# Mutating a nanobody against a DUF4864 protein

The target was a DUF4864 domain-containing protein from Rhodobacterales, possibly a single domain of it. Its binding site combined a partly hydrophobic helical face with neighbouring strands bearing charged side chains.

Target sequence: MKKILAAFLIIMLSTASVSSNETEYQKVIRSQIEAFSNDDMETAFEFASPSIKSIFGNYIRFGSMVRQGYPMVFRQKNLTFKETKSKNSVAFQNVLIEDLSGDLHLLRYRLILLKGSWKIAGVEFLRTEIMAI

Starting nanobody: QVQLQESGGGSVQAGGSLKLSCAASGRISSIFLMGWFRQAPGQDREFVATILRNGNALYADSVKGRFTISRDNAKNTGYLQMNSLKPEDTAVYYCAALVWDDDDDGDYPPYWGQGTQVTVSS

The predicted pose of the binder on its target:
């Protein structure tokens, strides 16, 4: 006599309630930073614009540039999208990064839309008085 | 159009120093990145150094500690101070720039100078 106990396994469907309100170019920035955080320079390089790629030549040299100049994109306590603007095929996005030491870095990303894909065409630091926003 | 003109190349003995300059002219609204590259005969073009307009600099491992890149944004001029030169530093050195225009939605190719010869004899 086999008793079949139908244990009702309640599978909690964890919805990845992620920032679904992010713009396409904000998603590109987040994806590149995730690639850096995984030490995946090859994937991170693919988000760079053709002009950035041509200057650095390969993902190894590109990755060395980013590690030396922008170490905060590799490890963060927090990442916050701040002010943004876009016009036509160009976007600017301010990104506030809190590094593992608790220091705040305000970066401005320039992105360009090429054949339906947003590419990161440059990143620069903004001054500290802007970081009080 | 932006034009880049390198200067300061020449011949020097190993252990010597040279300072290269890259003067940008033409319609210059914003130069995001200035860089130096070099090419020896029969070799691929090699990255040397870059500097952003905010002063952040990056160097190839082969030149770290010997070369210093800088820029004067008011003069639209970049510099490469090359110390402790070695015969393997012999090459044509090219200046490059990426120009940004906040109102332009194109991806501009880098501008390149004509190059300046650096020769380091042993």
């Amino acid at each position: 006599m086999k008793k079949i106990l139908a244990a009702f396994l309640i599978i909690m469907l964890s919805t990845a309630s992620v920032s679904s309100n992010e713009t396409e170019y904000q998603k590109v920035i987040r994806s590149q930073i995730e690639a850096f955080s995984n030490d995946d320079m090859e994937t991170a390089f693919e988000f760079a614009s053709p002009s950035i790629k041509s200057i650095f030549g390969n993902y190894i040299r590109f990755g060395s540039m980013v590690r030396q100049g922008y170490p905060m994109v590799f490890r963060q306590k927090n990442l916050t999208f701040k002010e943004t603007k876009s016009k036509n095929s160009v976007a600017f996005q301010n990104v506030l990064i809190e590094d593992l030491s608790g220091d705040l870095h305000l970066l401005r990303y320039r992105l360009i839309l090429l054949k339906g894909s947003w590419k990161i065409a440059g990143v620069e630091f903004l001054r500290t008085e802007i970081m009080a926003i | 159009q932006v034009q880049l003109q390198e200067s300061g190349g020449g011949s020097v003995q190993a252990g010597g120093s040279l300072k290269l300059s890259c003067a940008a002219s033409g319609r210059i609204s914003s130069i995001f990145l200035m860089g130096w590259f070099r090419q020896a005969p029969g070799q691929d073009r090699e990255f040397v150094a870059t500097i952003l307009r905010n002063g952040n600099a990056l160097y190839a491992d082969s030149v770290k500690g010997r070369f210093t890149i800088s820029r004067d944004n008011a003069k639209n001029t970049g510099y490469l101070q090359m110390n402790s030169l070695k015969p393997e530093d012999t090459a044509v050195y090219y200046c490059a720039a990426l120009v940004w225009d906040d109102d332009d939605d194109g991806d501009y190719p880098p501008y390149w100078g004509q190059g300046t010869q650096v020769t380091v004899s042993s």

Residues are numbered sequentially along each chain, without an antibody numbering scheme. Nothing described here was made or assayed: both the structures and the changes in binding are computed predictions. Each variant was derived from and compared with the working design, the best sequence up to that point.

## Arg33, Val50 and Glu107

With arginine in place of Leu33 in CDR1, valine in place of Thr50 in CDR2 and glutamate in place of Asp107 in CDR3, computed binding went down sharply. Leu33 and Thr50 had rested against target Phe56, while Asp107 had hydrogen-bonded to target Ser51. Burying a charge beside the ring may have been costly, but the variant could not be placed reliably, so the cause remained uncertain. The starting design was retained.

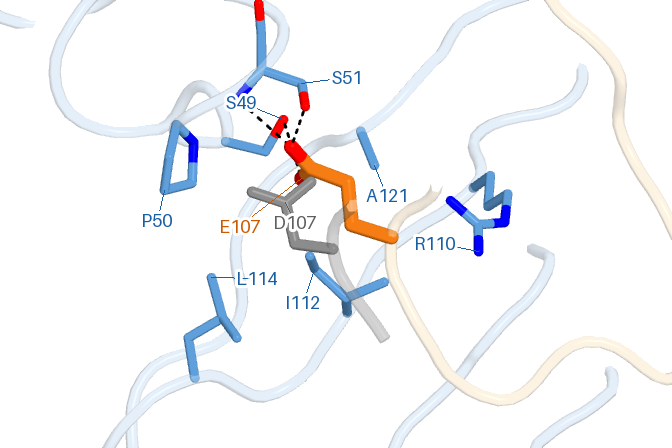
Glutamate (orange) in place of Asp107 (gray), with target Ser49, Ser51 and Ile112 in blue. These views use one predicted model apiece and draw its polar contacts as dashes; only those that persist from model to model count as bonds in the text.

## Tyr53 and Leu100

Tyrosine in place of Arg53 in CDR2 and leucine in place of Trp100 in CDR3 sent computed binding far up. Arg53 had formed a salt bridge with target Glu124 but lay near the like charge of target Arg108. Tyrosine packed against Glu124 and hydrogen-bonded to the target backbone at Phe125. Leu100 kept only Glu124 of tryptophan's target contacts, and binder Leu98 now reached target Ile52. Less repulsion or less bulk could have helped. Both mutations entered the working design.

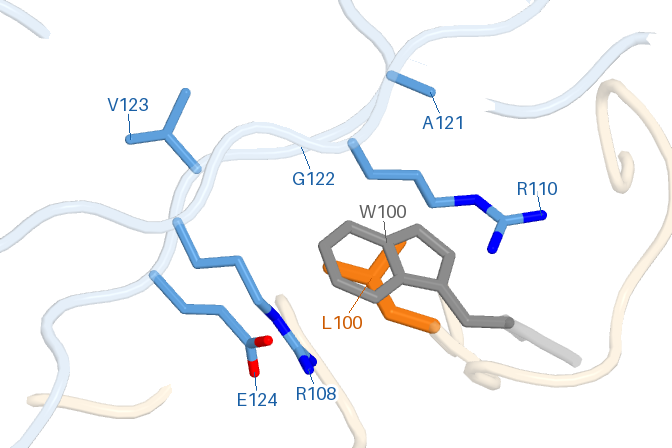
Leucine in place of Trp100, near target Arg110, Gly122 and Glu124.

## Leu110

Computed binding went up with leucine in place of Pro110 in CDR3, and the mutation was kept. Proline had touched target Ser51 and Ile55, whereas leucine touched only Ile55. A longer aliphatic side chain plausibly fitted that isoleucine better, although the contacts did not establish this, and a salt bridge from binder Asp102 to target Arg108 was lost.

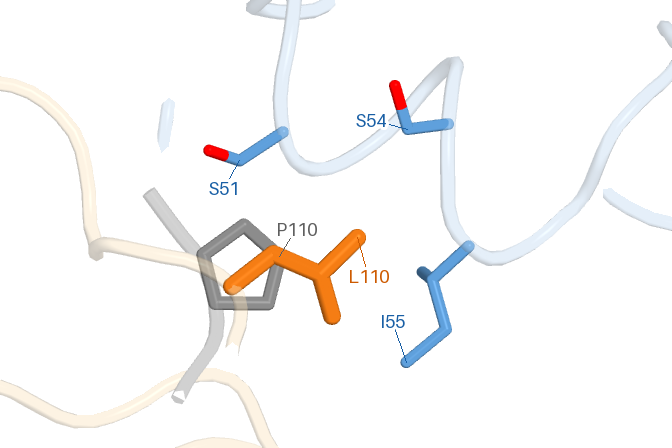
Leucine in place of Pro110, beside target Ser51, Ser54 and Ile55.

## Trp33, Arg54 and Met108

The next variant had tryptophan in place of Leu33, arginine in place of Asn54 and methionine in place of Tyr108, one in each CDR. Computed binding went far down, and it was discarded. Despite its size, Trp33 lost leucine's contact with target Phe56. Arg54 leaned on target Phe125, but Met108 lacked tyrosine's backbone hydrogen bond to target Ser51. Binder Phe32, Leu52 and Tyr53 also lost packing, suggesting a broadly poorer fit.

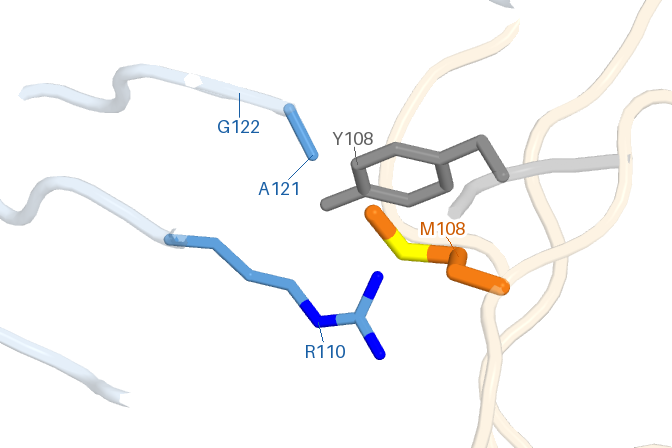
Methionine in place of Tyr108, with target Arg110, Ala121 and Gly122.

## Phe104, Val106 and Arg108

When CDR3 carried phenylalanine in place of Asp104, valine in place of Gly106 and arginine in place of Tyr108, computed binding went down. Phe104 spread over a patch including target Val90 and Phe92. However, positions 106 and 108 lost their backbone hydrogen bonds to target Arg110 and Ser51, and binder Asp107 lost bonds too. The added packing apparently did not repay these losses, and none of the mutations was kept.

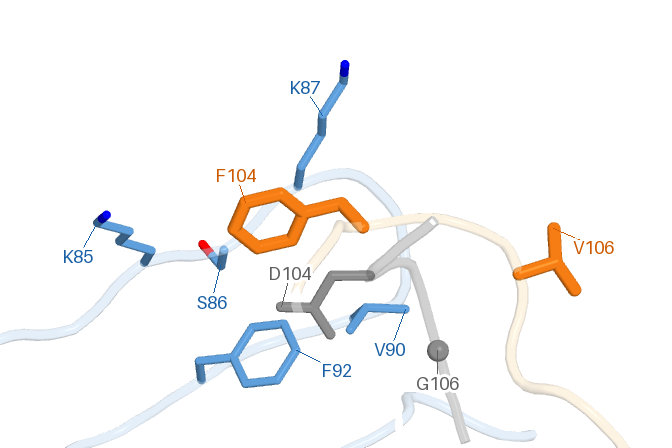
Phenylalanine in place of Asp104 and valine in place of Gly106, near target Lys87, Val90 and Phe92, with the old binder laid onto the new pose.

## His54

Histidine in place of Asn54 in CDR2 left computed binding about level. Asparagine had only grazed target Phe125, while histidine packed against it and target Gly69 and hydrogen-bonded to target Tyr70. The extra contacts brought no predicted benefit, so Asn54 stayed.

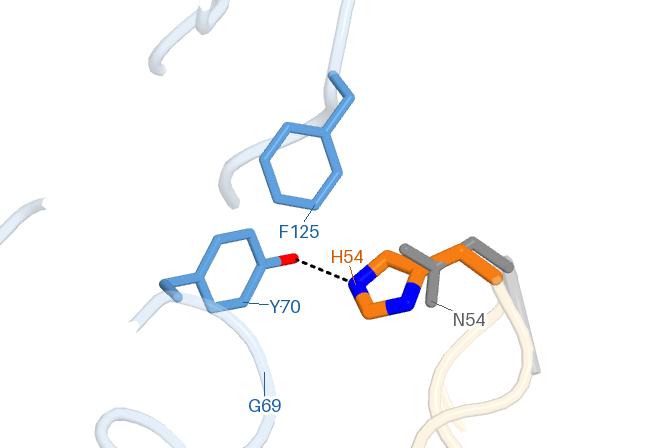
Histidine in place of Asn54, among target Gly69, Tyr70 and Phe125.

## Val32, Leu106 and Arg108

Valine in place of Phe32 in CDR1, with leucine in place of Gly106 and arginine in place of Tyr108, drove computed binding steeply down. Phe32 had bridged target Ile52 and the strand from Gly122 to Glu124, a gap that valine was probably too small to fill. Leu106 preserved its backbone bond, but position 108 again lost its own, and the nanobody shifted, costing Tyr53 its contacts. The variant was dropped.

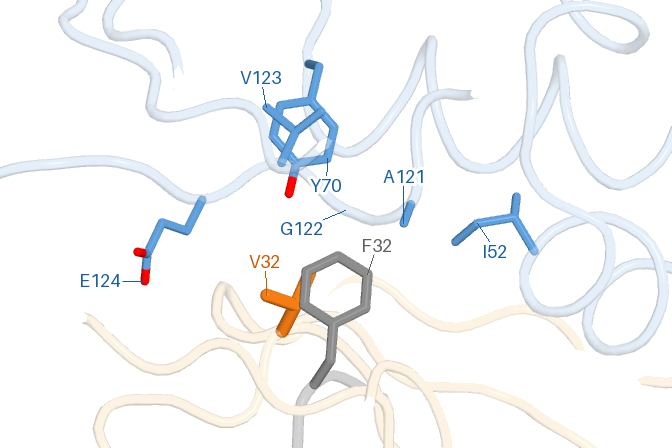
Valine in place of Phe32, with target Ile52, Tyr70 and Val123.

## Ser57, Tyr58 and Leu107

With serine in place of Ala57 and tyrosine in place of Leu58 in CDR2, plus leucine in place of Asp107, computed binding went far down. Position 57 remained peripheral, and Tyr58 gained a hydrogen bond to the backbone of target Gly69. Leu107 still touched target Ile112 but lost aspartate's bonds to target Ser49 and Ser51, a likely penalty of removing the carboxylate. The working design was unchanged.

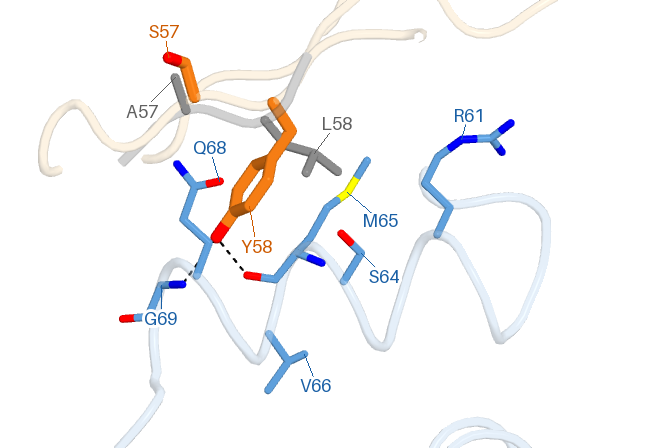
Tyrosine in place of Leu58 and serine in place of Ala57, near target Met65, Gln68 and Gly69.

## Phe98, Ser105 and Ile108

A CDR3 variant combined phenylalanine in place of Leu98, serine in place of Asp105 and isoleucine in place of Tyr108. Its computed binding went down heavily, and it was set aside. Phe98 added target Ile52 to leucine's contacts, position 105 stayed marginal, and Ile108 kept the backbone bond to target Ser51 while losing contact with target Arg110. These modest changes did not explain so large a fall.

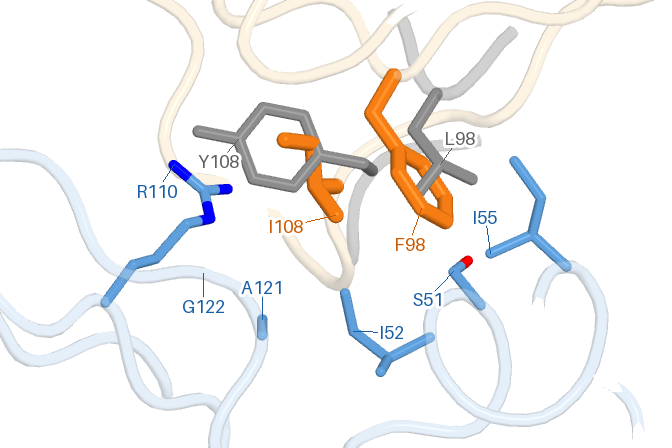
Isoleucine in place of Tyr108 and phenylalanine in place of Leu98, with target Ser51, Ile55 and Arg110.

## Trp32, Asn58 and Thr109

Tryptophan in place of Phe32, asparagine in place of Leu58 and threonine in place of Pro109 moved computed binding up. Trp32 still spanned target Ile52 and Gly122, and now packed against target Tyr70 and hydrogen-bonded to it and the Val123 backbone. Asn58 kept leucine's packing, reached target Gln68 and bonded to target Ser64. Thr109 in CDR3, like proline, only brushed target Ser51. Adding hydrogen bonds at already packed positions probably helped, though no mutation was isolated. All three joined the working design.

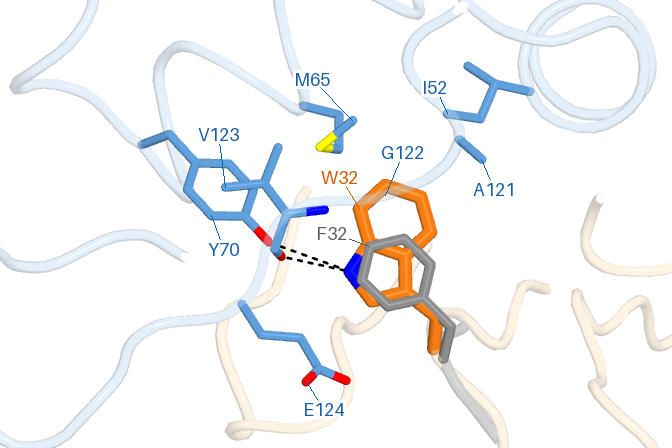
Tryptophan in place of Phe32, among target Ile52, Tyr70, Gly122 and Val123.

## Phe98

On its own, phenylalanine in place of Leu98 sent computed binding sharply down. Both side chains touched target Ser51, Ile52 and Ile55, but with phenylalanine, binder Trp32, Leu33 and Leu52 lost packing against target Tyr70, Ile55 and Met65, respectively. The larger ring may have propped its neighbours away from the surface. Leu98 was retained.

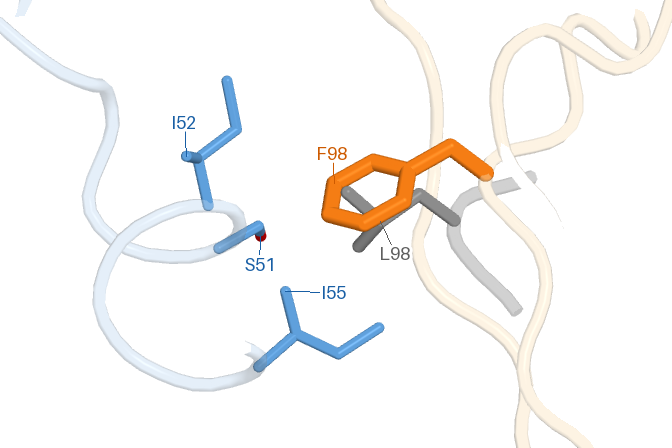
Phenylalanine in place of Leu98, beside target Ser51, Ile52 and Ile55.

## Phe33 and Glu58

With phenylalanine in place of Leu33 and glutamate in place of Asn58, computed binding went far down, and neither was adopted. Leu33 had fitted against target Ile55 and Phe56, and Asn58 had bonded to target Ser64. Either added bulk or added charge might have disturbed these contacts, but the modelled complex was too uncertain to tell.

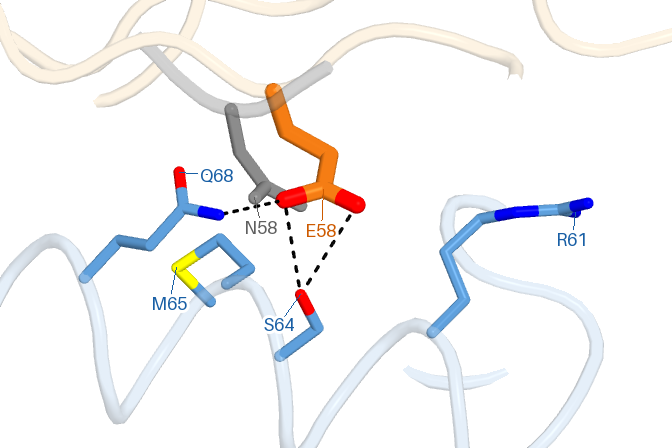
Glutamate in place of Asn58, with target Arg61, Ser64, Met65 and Gln68.

## Leu50, Phe53 and Leu58

In CDR2, leucine in place of Thr50, phenylalanine in place of Tyr53 and leucine in place of Asn58 brought computed binding down. Leu50 met target Phe56 more fully than threonine had. However, Phe53 held neither of tyrosine's target partners, Glu124 and Phe125, and Leu58 lost the bond to target Ser64. The polar groups seemed to be worth more than the new hydrophobic contact, and the working design stood.

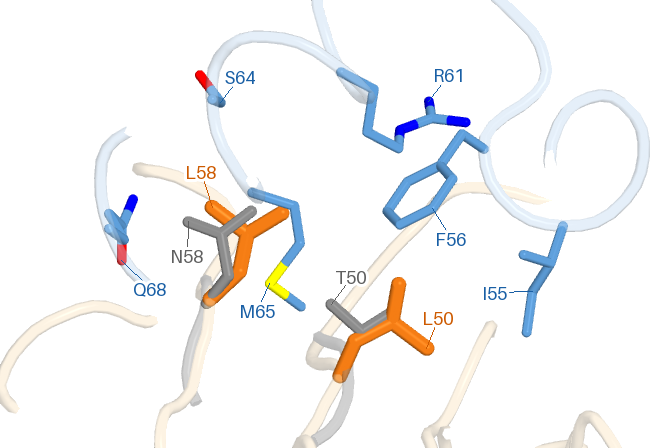
Leucines in place of Asn58 and Thr50, near target Phe56, Ser64 and Met65.

## Ile33, Tyr106 and Phe110

For isoleucine in place of Leu33, tyrosine in place of Gly106 and phenylalanine in place of Leu110, computed binding went down. All three positions kept their contacts, and Tyr106 added target Val90. The cost may have been indirect, since binder Trp32 lost its packing against target Tyr70 and binder Asp107 lost a bond to target Ser51. The variant was not carried forward.

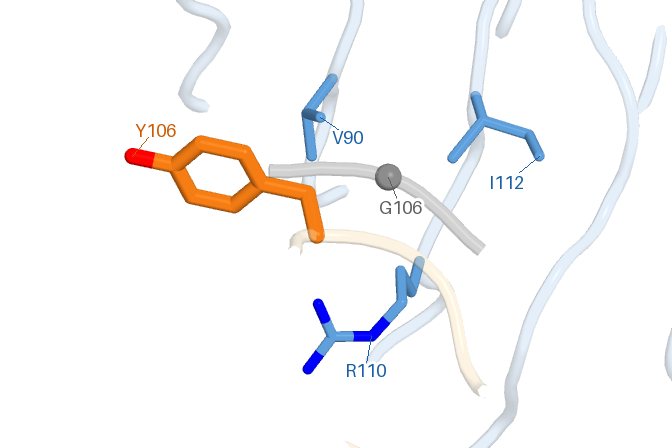
Tyrosine in place of Gly106, with target Val90, Arg110 and Ile112.

## Arg58

Arginine in place of Asn58 took computed binding far down. It still lay against target Ser64 and Gln68 but lost the Ser64 hydrogen bond and the contact with target Met65. This stretch of helix seemed to prefer a short, neutral, polar partner, so Asn58 remained.

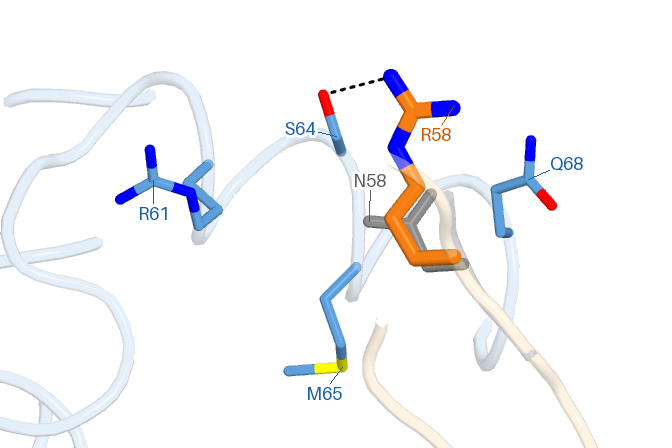
Arginine in place of Asn58, beside target Arg61, Ser64, Met65 and Gln68.

## Ala56

With alanine in place of Asn56 in CDR2, computed binding was essentially unchanged. Alanine gave up a hydrogen bond to the backbone of target Gln68 and most of the contact with target Gly69. That bond may have been worth little more than one to water. The working design kept asparagine.

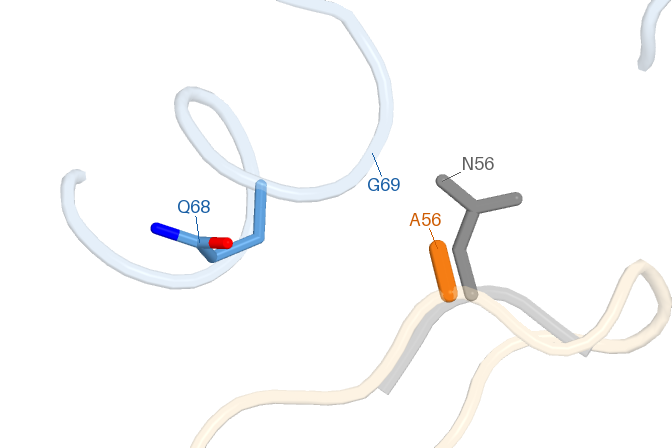
Alanine in place of Asn56, next to target Gln68 and Gly69.

## Tyr32 and Tyr52

Tyrosines in place of Trp32 in CDR1 and Leu52 in CDR2 pushed computed binding steeply down. Tyr32 preserved the bond to the backbone of target Val123 but lost target Tyr70. Tyr52 kept Tyr70 but lost target Met65, while binder Asn56 and Asn58 lost hydrogen bonds. The two rings apparently fitted this shared surface poorly, and both were rejected.

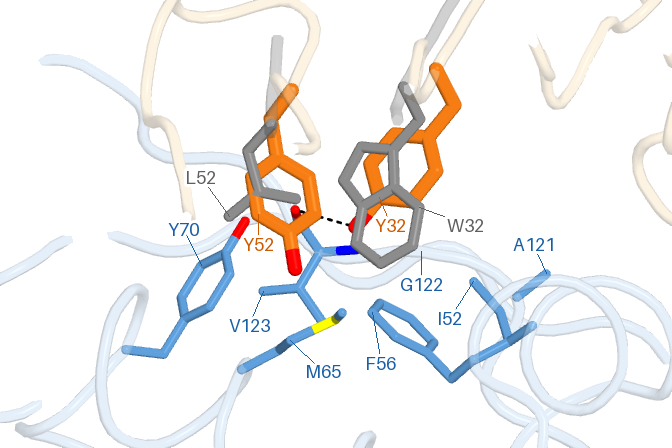
Tyrosines in place of Trp32 and Leu52, with target Met65, Tyr70 and Val123.

## Met54

Methionine in place of Asn54 made computed binding go far down and was not kept. It reached target Glu124, but binder Trp32 lost both its packing and its bond with target Tyr70, and binder Leu33 parted from target Ile55. Because histidine had been tolerated here, the long nonpolar side chain may have favored an edge contact at the expense of central ones.

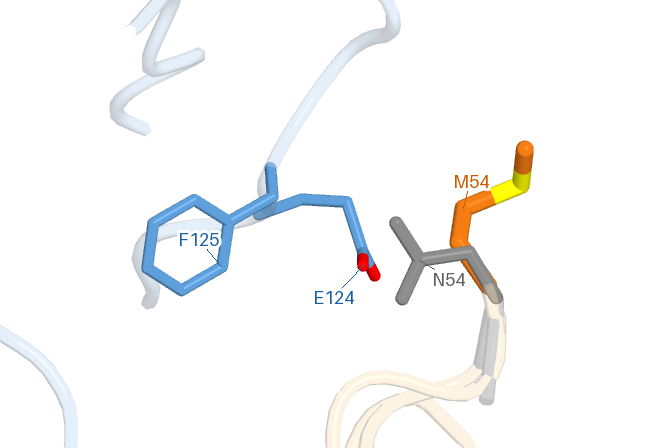
Methionine in place of Asn54, near target Glu124 and Phe125, with the old binder laid onto the new pose.

## The resulting design

The best design carried six mutations: Trp32, Tyr53, Asn58, Leu100, Thr109 and Leu110. Its computed binding had gone far up from the start, and its interface was predicted with confidence.

Final nanobody: QVQLQESGGGSVQAGGSLKLSCAASGRISSIWLMGWFRQAPGQDREFVATILYNGNANYADSVKGRFTISRDNAKNTGYLQMNSLKPEDTAVYYCAALVLDDDDDGDYTLYWGQGTQVTVSS

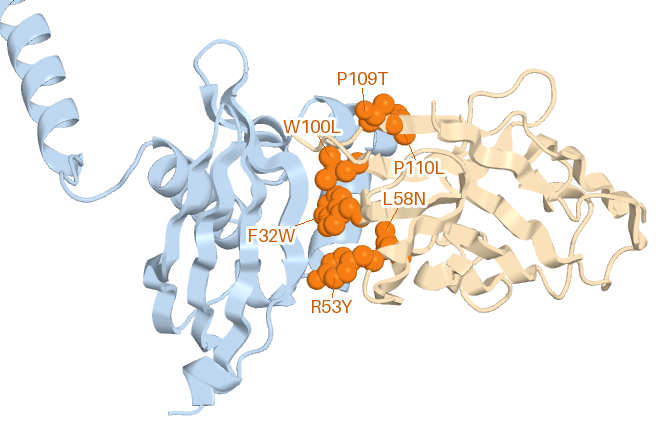
The final complex, with the target pale blue, the binder pale orange and the mutated side chains as orange spheres.

## What this target wants from a binder

The predictions favored moderately sized aliphatic side chains around target Ile55, supplied by binder Leu33, Leu98 and Leu110 alongside framework Phe37. They favored a large aromatic capable of hydrogen bonding at binder position 32, sharing target Tyr70 with binder Leu52. Around this core, the preferred design used tyrosine at 53 against target Glu124 and Phe125, a small neutral amide at 58 against target Ser64, and aspartate at 107 against target Ser49 and Ser51, flanked by backbone bonds from binder positions 106 and 108.

The clearest things to avoid, each seen as a single mutation, were phenylalanine at 98, arginine at 58 and methionine at 54. Replacing Leu33, Asp107 or Tyr108 was also disfavored, though only ever in combination with other mutations. Overall, the predictions favored preserving the central packing and its hydrogen bonds over adding contacts at the rim.